# Shaping an antibody against a MaoC-like domain

Our target was a MaoC-like domain-containing protein from Chloroflexota, possibly one domain of a longer chain. The binder was an antibody Fv.

Target sequence: MPVISKEIKQKNLNAYAKASGDDNPLHLDPEFAAKTQFGGIIAHGMLTLAFVSEMMAAAHGRDWLESGGLRVRFKGAAYVGDRVDVWGNLAKEDGLSRNYSVGVRNSTSGQELITGTAGLDIKQG

Starting Fv: VH: QVQLQQSGAELVRAGSSVKMSCKASGYNLRGSVINWVKQRPGQGLEWIGYINLNNGFTSYNEKFKGKTTLTVDRSSSTAYMQLRSLTSEDAAVYFCARSSASPGNGGLGPFDSWGQGTTLTVSS VL: DIQMTQTTSSLSASLGDRVTISCRASQDIDERLNWYQQKPDGTVKLLIYYADDLYSGVPSRFSGSGSGTDYSLTISNLEHEDIATYFCQQFYSPPSTFGGGTKLEIK

Folding the sequences together gives this model.
Amino acid sequence: MPVISKEIKQKNLNAYAKASGDDNPLHLDPEFAAKTQFGGIIAHGMLTLAFVSEMMAAAHGRDWLESGGLRVRFKGAAYVGDRVDVWGNLAKEDGLSRNYSVGVRNSTSGQELITGTAGLDIKQG
Amino acid sequence: QVQLQQSGAELVRAGSSVKMSCKASGYNLRGSVINWVKQRPGQGLEWIGYINLNNGFTSYNEKFKGKTTLTVDRSSSTAYMQLRSLTSEDAAVYFCARSSASPGNGGLGPFDSWGQGTTLTVSS
Amino acid sequence: DIQMTQTTSSLSASLGDRVTISCRASQDIDERLNWYQQKPDGTVKLLIYYADDLYSGVPSRFSGSGSGTDYSLTISNLEHEDIATYFCQQFYSPPSTFGGGTKLEIK
């Protein structure tokens, strides 16, 4: 699987918020975030999930874009400054069907952020 | 890796109060939440509540709100639990346990590091 | 509050055996379930989280399964160090609650 490793930076959260419309102050406002149960700004969950899709697209290209699907759980948070690593392993191969075990690990904290499965169909030709 | 060191055993008179501590150490304590758990023989384990080690945010089991106060000293990365108006029902081993603040589930998560426990004995 | 039930309070097995410890929730907890090991000296360790995820450093002979209301912990190839009491815990909603524990002894 392709190697995807990202540092969580405020500029990327700001850009994601503008693009997605998810402007929750938990991701943007340090004074607001400091008073929550998190105690600081955390990345959008959907941004970190997008890194799994990035890995799958790099591995399978158009097949991922045309037939790909994700089923995941959000298990933790990534703070600004944390490094996150995307992982994936082929779990089942049945004809043209491929199913991967996938996730995102916060390598700074040692926690899993996302775990789940990614499925797609490979096209012959 | 986070390690938790709890204060020593306590023998305290009924009707008084006790304050016990849980000192966290290790790299990257950001987002650490200290949970407290009561264990009596025959009663199993009961979750008391948690406190965020960095900002003092608390969540309590309603059963324990009138009994307990959770506080934190951020400079020493130490969480405290005070039990008041002690009775024989409060005699137990009390654990602190670390989790990470997580979205959903009321802030709950797996307890991935546990202190050694503090034994509280209540005398009449 | 969500009640967690471990109907078997104690278990006796031989070295090398495979045992399964059950845990039932009073409602669907959507796999928000952890398993903990408490050794005879009182020390507690996380084994399994989110029903089936093995915690880092835990031997692969431990595994978890289940969904909805019914969950189990399986220990294969029992070793002497597995003498302990095993607790399940739901973290679906506050207050977090534990099962009553299952004490495992090696005969």

The site took in a helix end and loop from Ala34 to Gly39, a strand bearing the positive Arg73 and Lys75, a patch around Tyr79 and Asp82, and a polar loop containing Thr108, Ser109 and Gln111. Antibody residues carry H: or L: for heavy or light chain and are numbered sequentially along each; unprefixed residues belong to the target.

Nobody measured binding here, and every structure and outcome came from computation. In each round, a script mutated the best design so far, which we'll call the working design.

## Round 1: H:Arg30Gly/H:Tyr50Ser

With H:Arg30Gly/H:Tyr50Ser, predicted binding went down sharply. In CDR-H1, H:Arg30 had lain against Tyr79, hydrogen-bonded to the Val80 backbone and formed a salt bridge with Asp82, while H:Tyr50 only grazed Gln37. The variant could not be placed reliably on the target. Losing arginine's reach and charge seemed the likelier cause, but the mutations were not separated, and we kept neither.

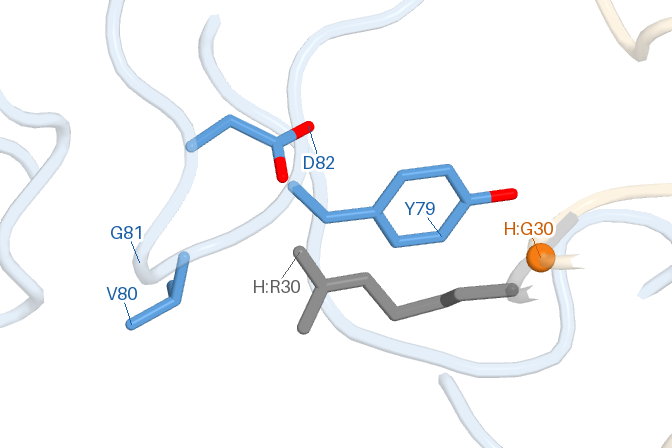
H:Arg30Gly beside Tyr79, Val80 and Asp82, with the old side chain gray, the new one orange and target residues blue. In every panel, a dashed line is a polar contact in that particular model; the text follows the consensus of the predictions, so the two can differ.

## Round 2: H:Tyr50Thr/L:Asp53Glu

Assuming the binder acquired H:Tyr50Thr/L:Asp53Glu, the complex was expected to be about as stable as before. In CDR-L2, the longer glutamate preserved the salt bridge to Lys75, added one to Arg73 and hydrogen-bonded to Thr115. H:Ser102 also reached the Lys75 backbone, while H:Thr50 lost tyrosine's faint touch on Gln37. The extra bonds brought no net gain, so the starting design stayed.

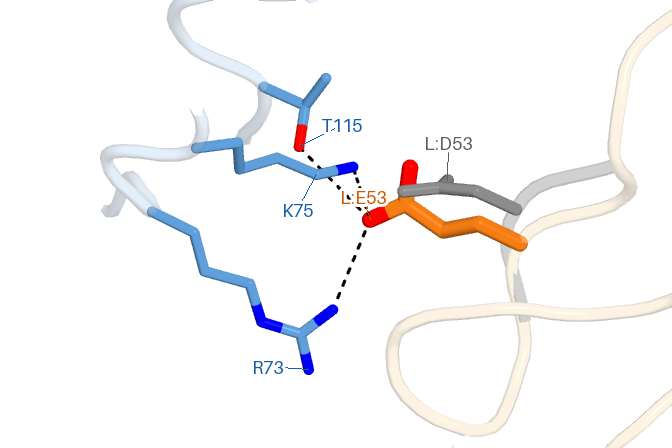
L:Asp53Glu with Arg73, Lys75 and Thr115.

## Round 3: H:Gly107Thr

The model suggested that H:Gly107Thr left affinity lower than before. This CDR-H3 glycine had merely brushed Gln37, yet with threonine the docking became uncertain. So faint a contact explained little; perhaps the loop needed glycine's flexibility or small size. Glycine stayed.

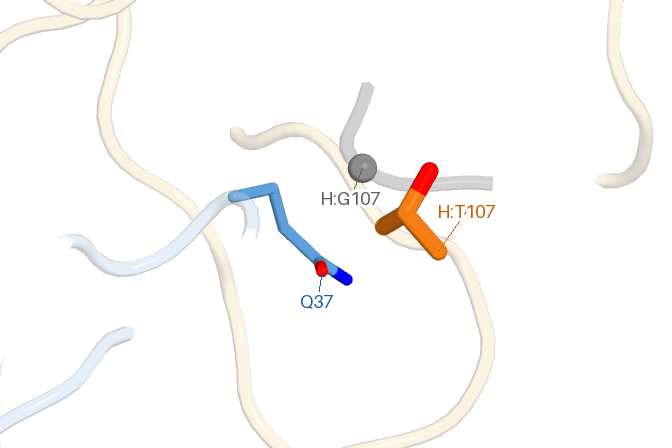
H:Gly107Thr near Gln37.

## Round 4: H:Phe57Trp/H:Ala101Glu

In the H:Phe57Trp/H:Ala101Glu variant, predicted recognition was far poorer than in the working design. H:Phe57 in CDR-H2 had rested on Thr36 and Gln37, and H:Ala101 in CDR-H3 on Phe38. No dependable binding arrangement emerged afterwards. A larger ring might have crowded the loop, or a charge might have sat badly against nonpolar Phe38. Both were dropped.

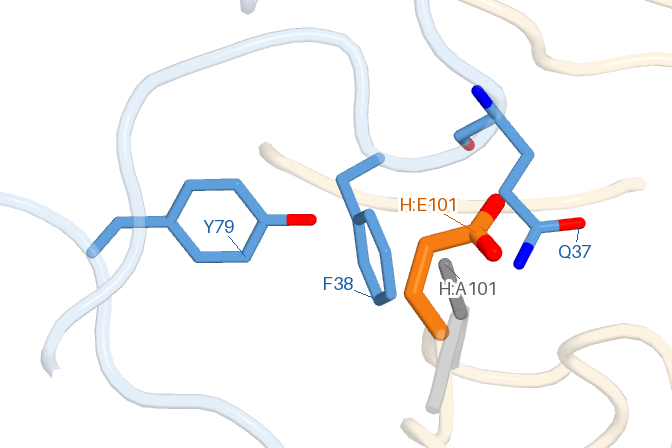
H:Ala101Glu with Gln37, Phe38 and Tyr79.

## Round 5: H:Val33Phe/L:Tyr49Asn

Binding-wise, the H:Val33Phe/L:Tyr49Asn variant was predicted to be greatly improved. In CDR-H1, valine had made no lasting contact, whereas phenylalanine reached Gln37, offering a flat face to its side chain. In the light-chain framework, asparagine exchanged tyrosine's packing against Lys75 for a hydrogen bond. H:Arg30 lost its bond to Val80, evidently an affordable loss. Both mutations entered the working design.

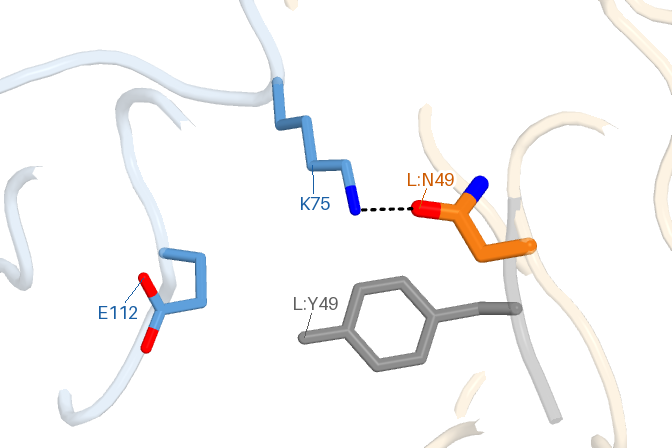
L:Tyr49Asn with Lys75 and Glu112.

## Round 6: H:Phe33Val

When H:Phe33Val restored the original residue, computed binding went down. The packing against Gln37 disappeared, presumably because valine was too short. This isolated a contribution from H:Phe33, though it did not settle the share of L:Asn49. We kept the phenylalanine.

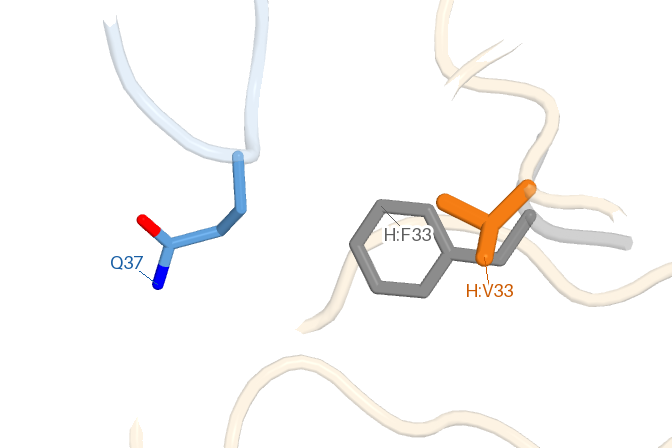
H:Phe33Val beside Gln37.

## Round 7: H:Tyr27His/H:Pro103Phe

With H:Tyr27His/H:Pro103Phe, the complex was expected to be roughly as stable as before. In CDR-H1, histidine gave up tyrosine's contact with Ser109. In CDR-H3, proline had sat against Phe38 and Gly76; phenylalanine instead met Gly45 and Phe74, with a backbone-to-backbone hydrogen bond to Gly76. L:Asn49 lost its bond to Lys75. Gains and losses may have cancelled, and neither mutation was adopted.

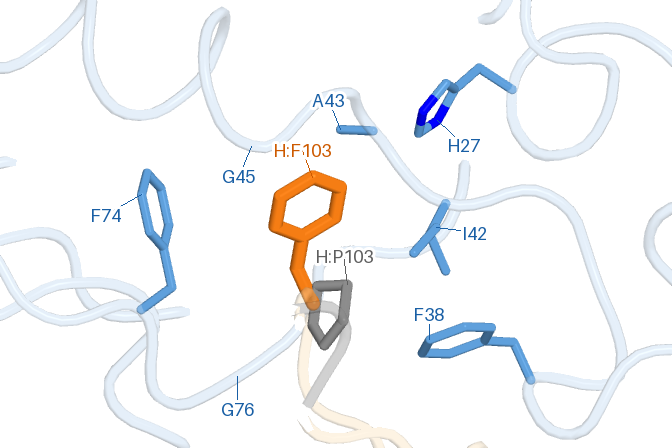
H:Pro103Phe among target residues including Phe38, Gly45, Phe74 and Gly76.

## Round 8: H:Asn55Tyr/H:Phe57Tyr

The model suggested that H:Asn55Tyr/H:Phe57Tyr left affinity much lower. In CDR-H2, H:Asn55 had hydrogen-bonded to the backbone of Ala34 and Thr36, and tyrosine replaced those bonds with packing against Phe38 and Gly39. H:Tyr57 retained the contacts with Thr36 and Gln37, and H:Arg30 regained its bond to Val80. Suspicion therefore fell on losing the small amide, which suits exposed backbone at a helix end. We discarded the pair.

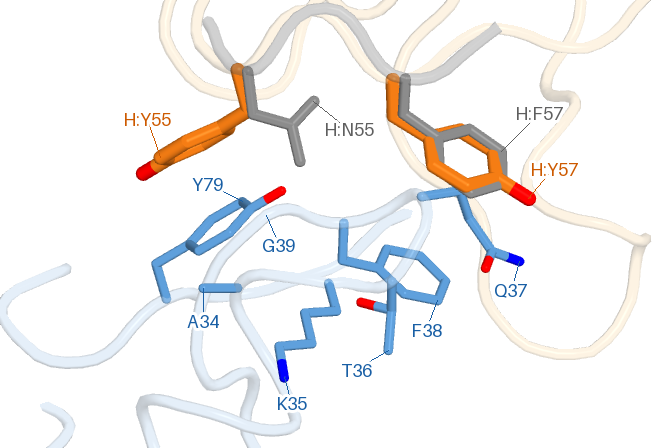
H:Asn55Tyr/H:Phe57Tyr along the target stretch from Ala34 to Gly39.

## Round 9: H:Ser100Phe

In the H:Ser100Phe variant, modelled recognition improved over the working design. This CDR-H3 serine had by then scarcely reached Gln111, while phenylalanine lay against both Ser109 and Gln111. Even polar residues offer surface for a ring to cover, and that apparently outweighed H:Tyr27 losing its packing on Ser109. The mutation was carried forward.

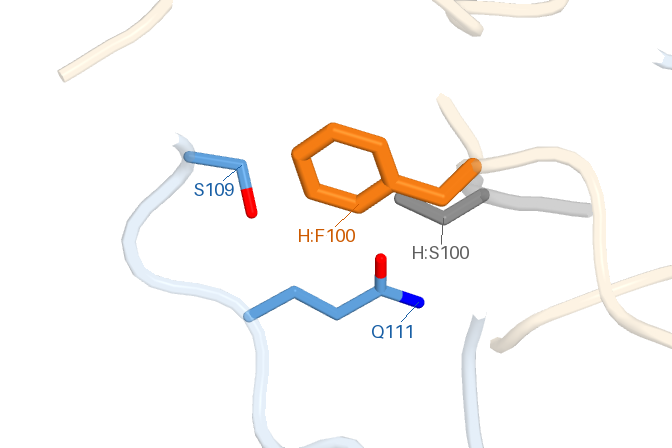
H:Ser100Phe with Ser109 and Gln111.

## Round 10: H:Asn55Tyr/H:Pro103Phe

Binding-wise, H:Asn55Tyr/H:Pro103Phe was predicted to be severely impaired. H:Tyr55 again forfeited the backbone bonds, this time simply leaning on Ala34. H:Phe103 contacted Phe38 and Ile42, where proline had met Phe38, Gly76 and Ala77. H:Ala101 gained contact with Gln37, but H:Ser102 lost its bond to Lys75.

H:Asn55Tyr had now appeared in two large predicted losses, and H:Pro103Phe in one neutral pair. That pointed toward position 55, although it was never tested alone. The working design stood.

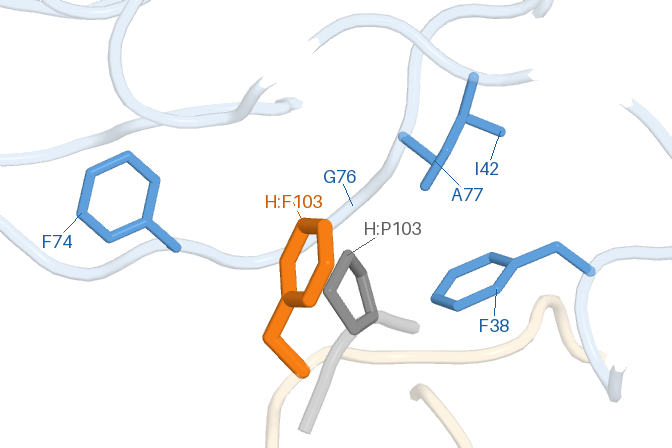
H:Pro103Phe with Phe38, Ile42, Gly76 and Ala77.

## Round 11: H:Tyr27Phe/H:Ser102Glu

With H:Tyr27Phe/H:Ser102Glu, predicted binding went down. H:Tyr27 had hydrogen-bonded to the Thr108 backbone, and phenylalanine held no stable contact. In CDR-H3, glutamate traded serine's bond to the Lys75 backbone for packing, forming no salt bridge despite the opposite charges. H:Asn28 also came away from Ser109. Either lost hydrogen bond could have mattered, and we kept neither mutation.

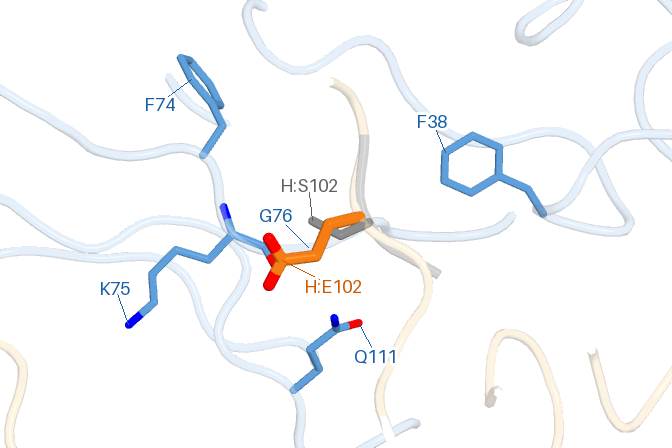
H:Ser102Glu with Phe74, Lys75, Gly76 and Gln111.

## Round 12: H:Asn28Thr/H:Asn54Leu

Once the binder acquired H:Asn28Thr/H:Asn54Leu, the complex was expected to be more stable. In CDR-H1, packing against Ser109 gave way to a glancing contact with Thr108. Position 54 in CDR-H2 had no consistent target contact before or after, and H:Pro103 lost touch with Ala77. The contacts did not explain this gain, which might have reflected loop shape. Both mutations joined the working design.

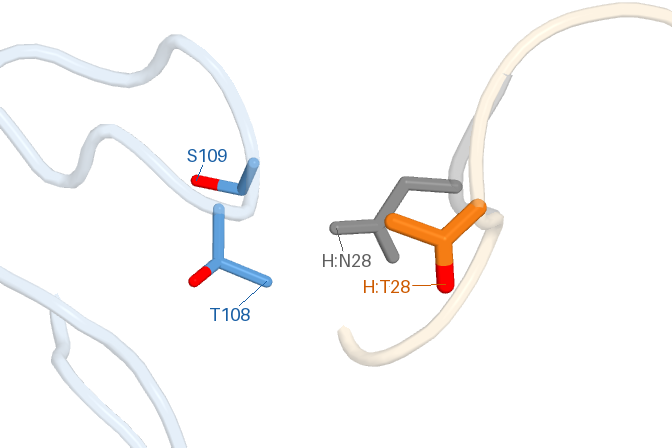
H:Asn28Thr near Thr108 and Ser109.

## Round 13: H:Phe100Tyr

The model suggested that H:Phe100Tyr left affinity lower than before. Tyrosine preserved the packing against Ser109 and Gln111 and even added a hydrogen bond to the Ser109 backbone. The contacts alone would have misled us; possibly the bond did not repay the cost of stripping water from the hydroxyl. Phenylalanine stayed.

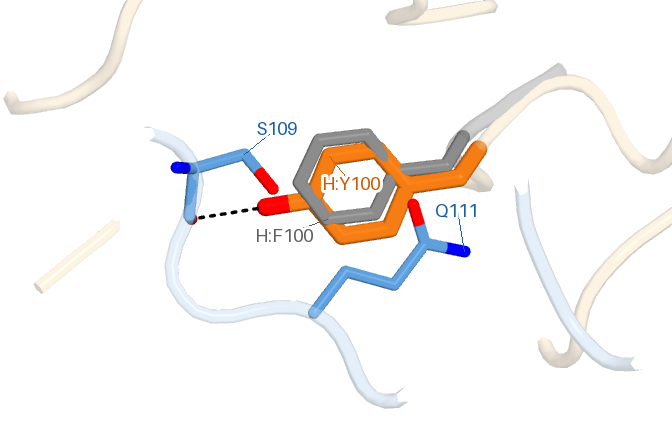
H:Phe100Tyr with Ser109 and Gln111.

## Round 14: H:Phe57Val

In the H:Phe57Val variant, predicted recognition was far poorer than in the working design. The ring had covered Thr36 and Gln37, while valine only skimmed them and Lys35. A new hydrogen bond from L:Asp53 to Thr115 did not compensate. Being hydrophobic was apparently not enough without phenylalanine's size and shape, so we retained H:Phe57.

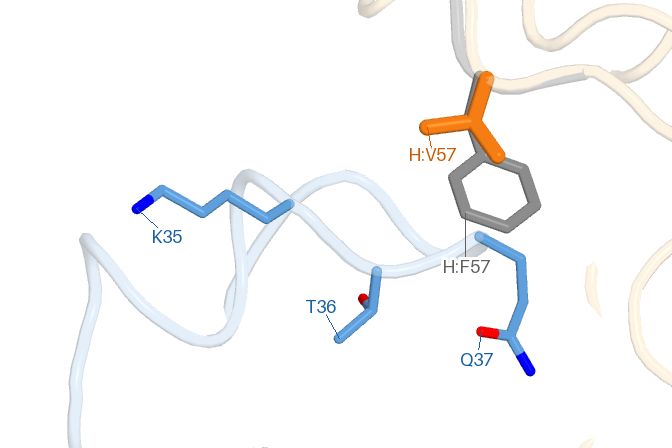
H:Phe57Val with Lys35, Thr36 and Gln37.

## The final design

The best design came from round 12 and carried H:Asn28Thr/H:Val33Phe/H:Asn54Leu/H:Ser100Phe/L:Tyr49Asn. It was predicted to bind far better than the start, with a confidently modelled interface.

Final Fv: VH: QVQLQQSGAELVRAGSSVKMSCKASGYTLRGSFINWVKQRPGQGLEWIGYINLLNGFTSYNEKFKGKTTLTVDRSSSTAYMQLRSLTSEDAAVYFCARSFASPGNGGLGPFDSWGQGTTLTVSS VL: DIQMTQTTSSLSASLGDRVTISCRASQDIDERLNWYQQKPDGTVKLLINYADDLYSGVPSRFSGSGSGTDYSLTISNLEHEDIATYFCQQFYSPPSTFGGGTKLEIK

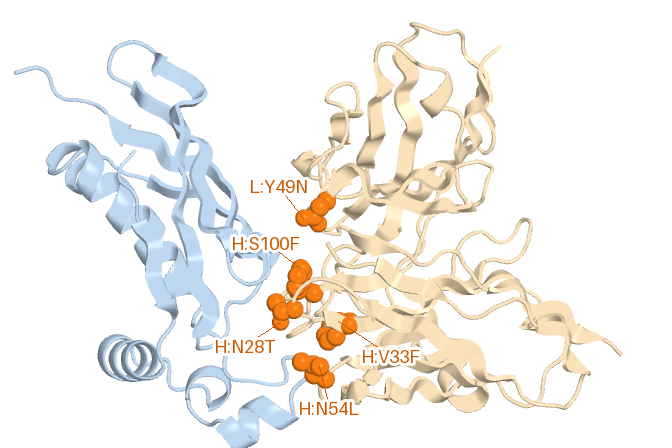
The whole final complex, with the target pale blue, the binder pale orange and side chains differing from the start as orange spheres.

## What this target wants

The predictions favored phenylalanine rings against polar loops: H:Phe33 on Gln37, H:Phe57 on Thr36 and Gln37, and H:Phe100 on Ser109 and Gln111. Single mutations supported each.

Around them, the favored design used small polar side chains to grip target backbone, with H:Asn52 at Gln37, H:Asn55 at Ala34 and Thr36, and H:Ser102 at Lys75. Compact H:Ala101 and H:Pro103 rested on Phe38 and Gly76, respectively. Charges were complementary: H:Arg30 paired with Asp82, while L:Glu31, L:Asp52 and L:Asp53 met the Arg73–Lys75 strand, assisted by L:Asn49 and L:Tyr50. These roles rested on modelled contacts and, at most, paired mutations.

The predictions argued against valine at heavy positions 33 and 57, tyrosine at 100 and threonine at 107. Less certainly, they discouraged removing H:Arg30 or H:Asn55, enlarging H:Phe57, or putting glutamate at heavy positions 101 or 102. Above all, an added hydrogen bond or salt bridge did not guarantee better predicted binding.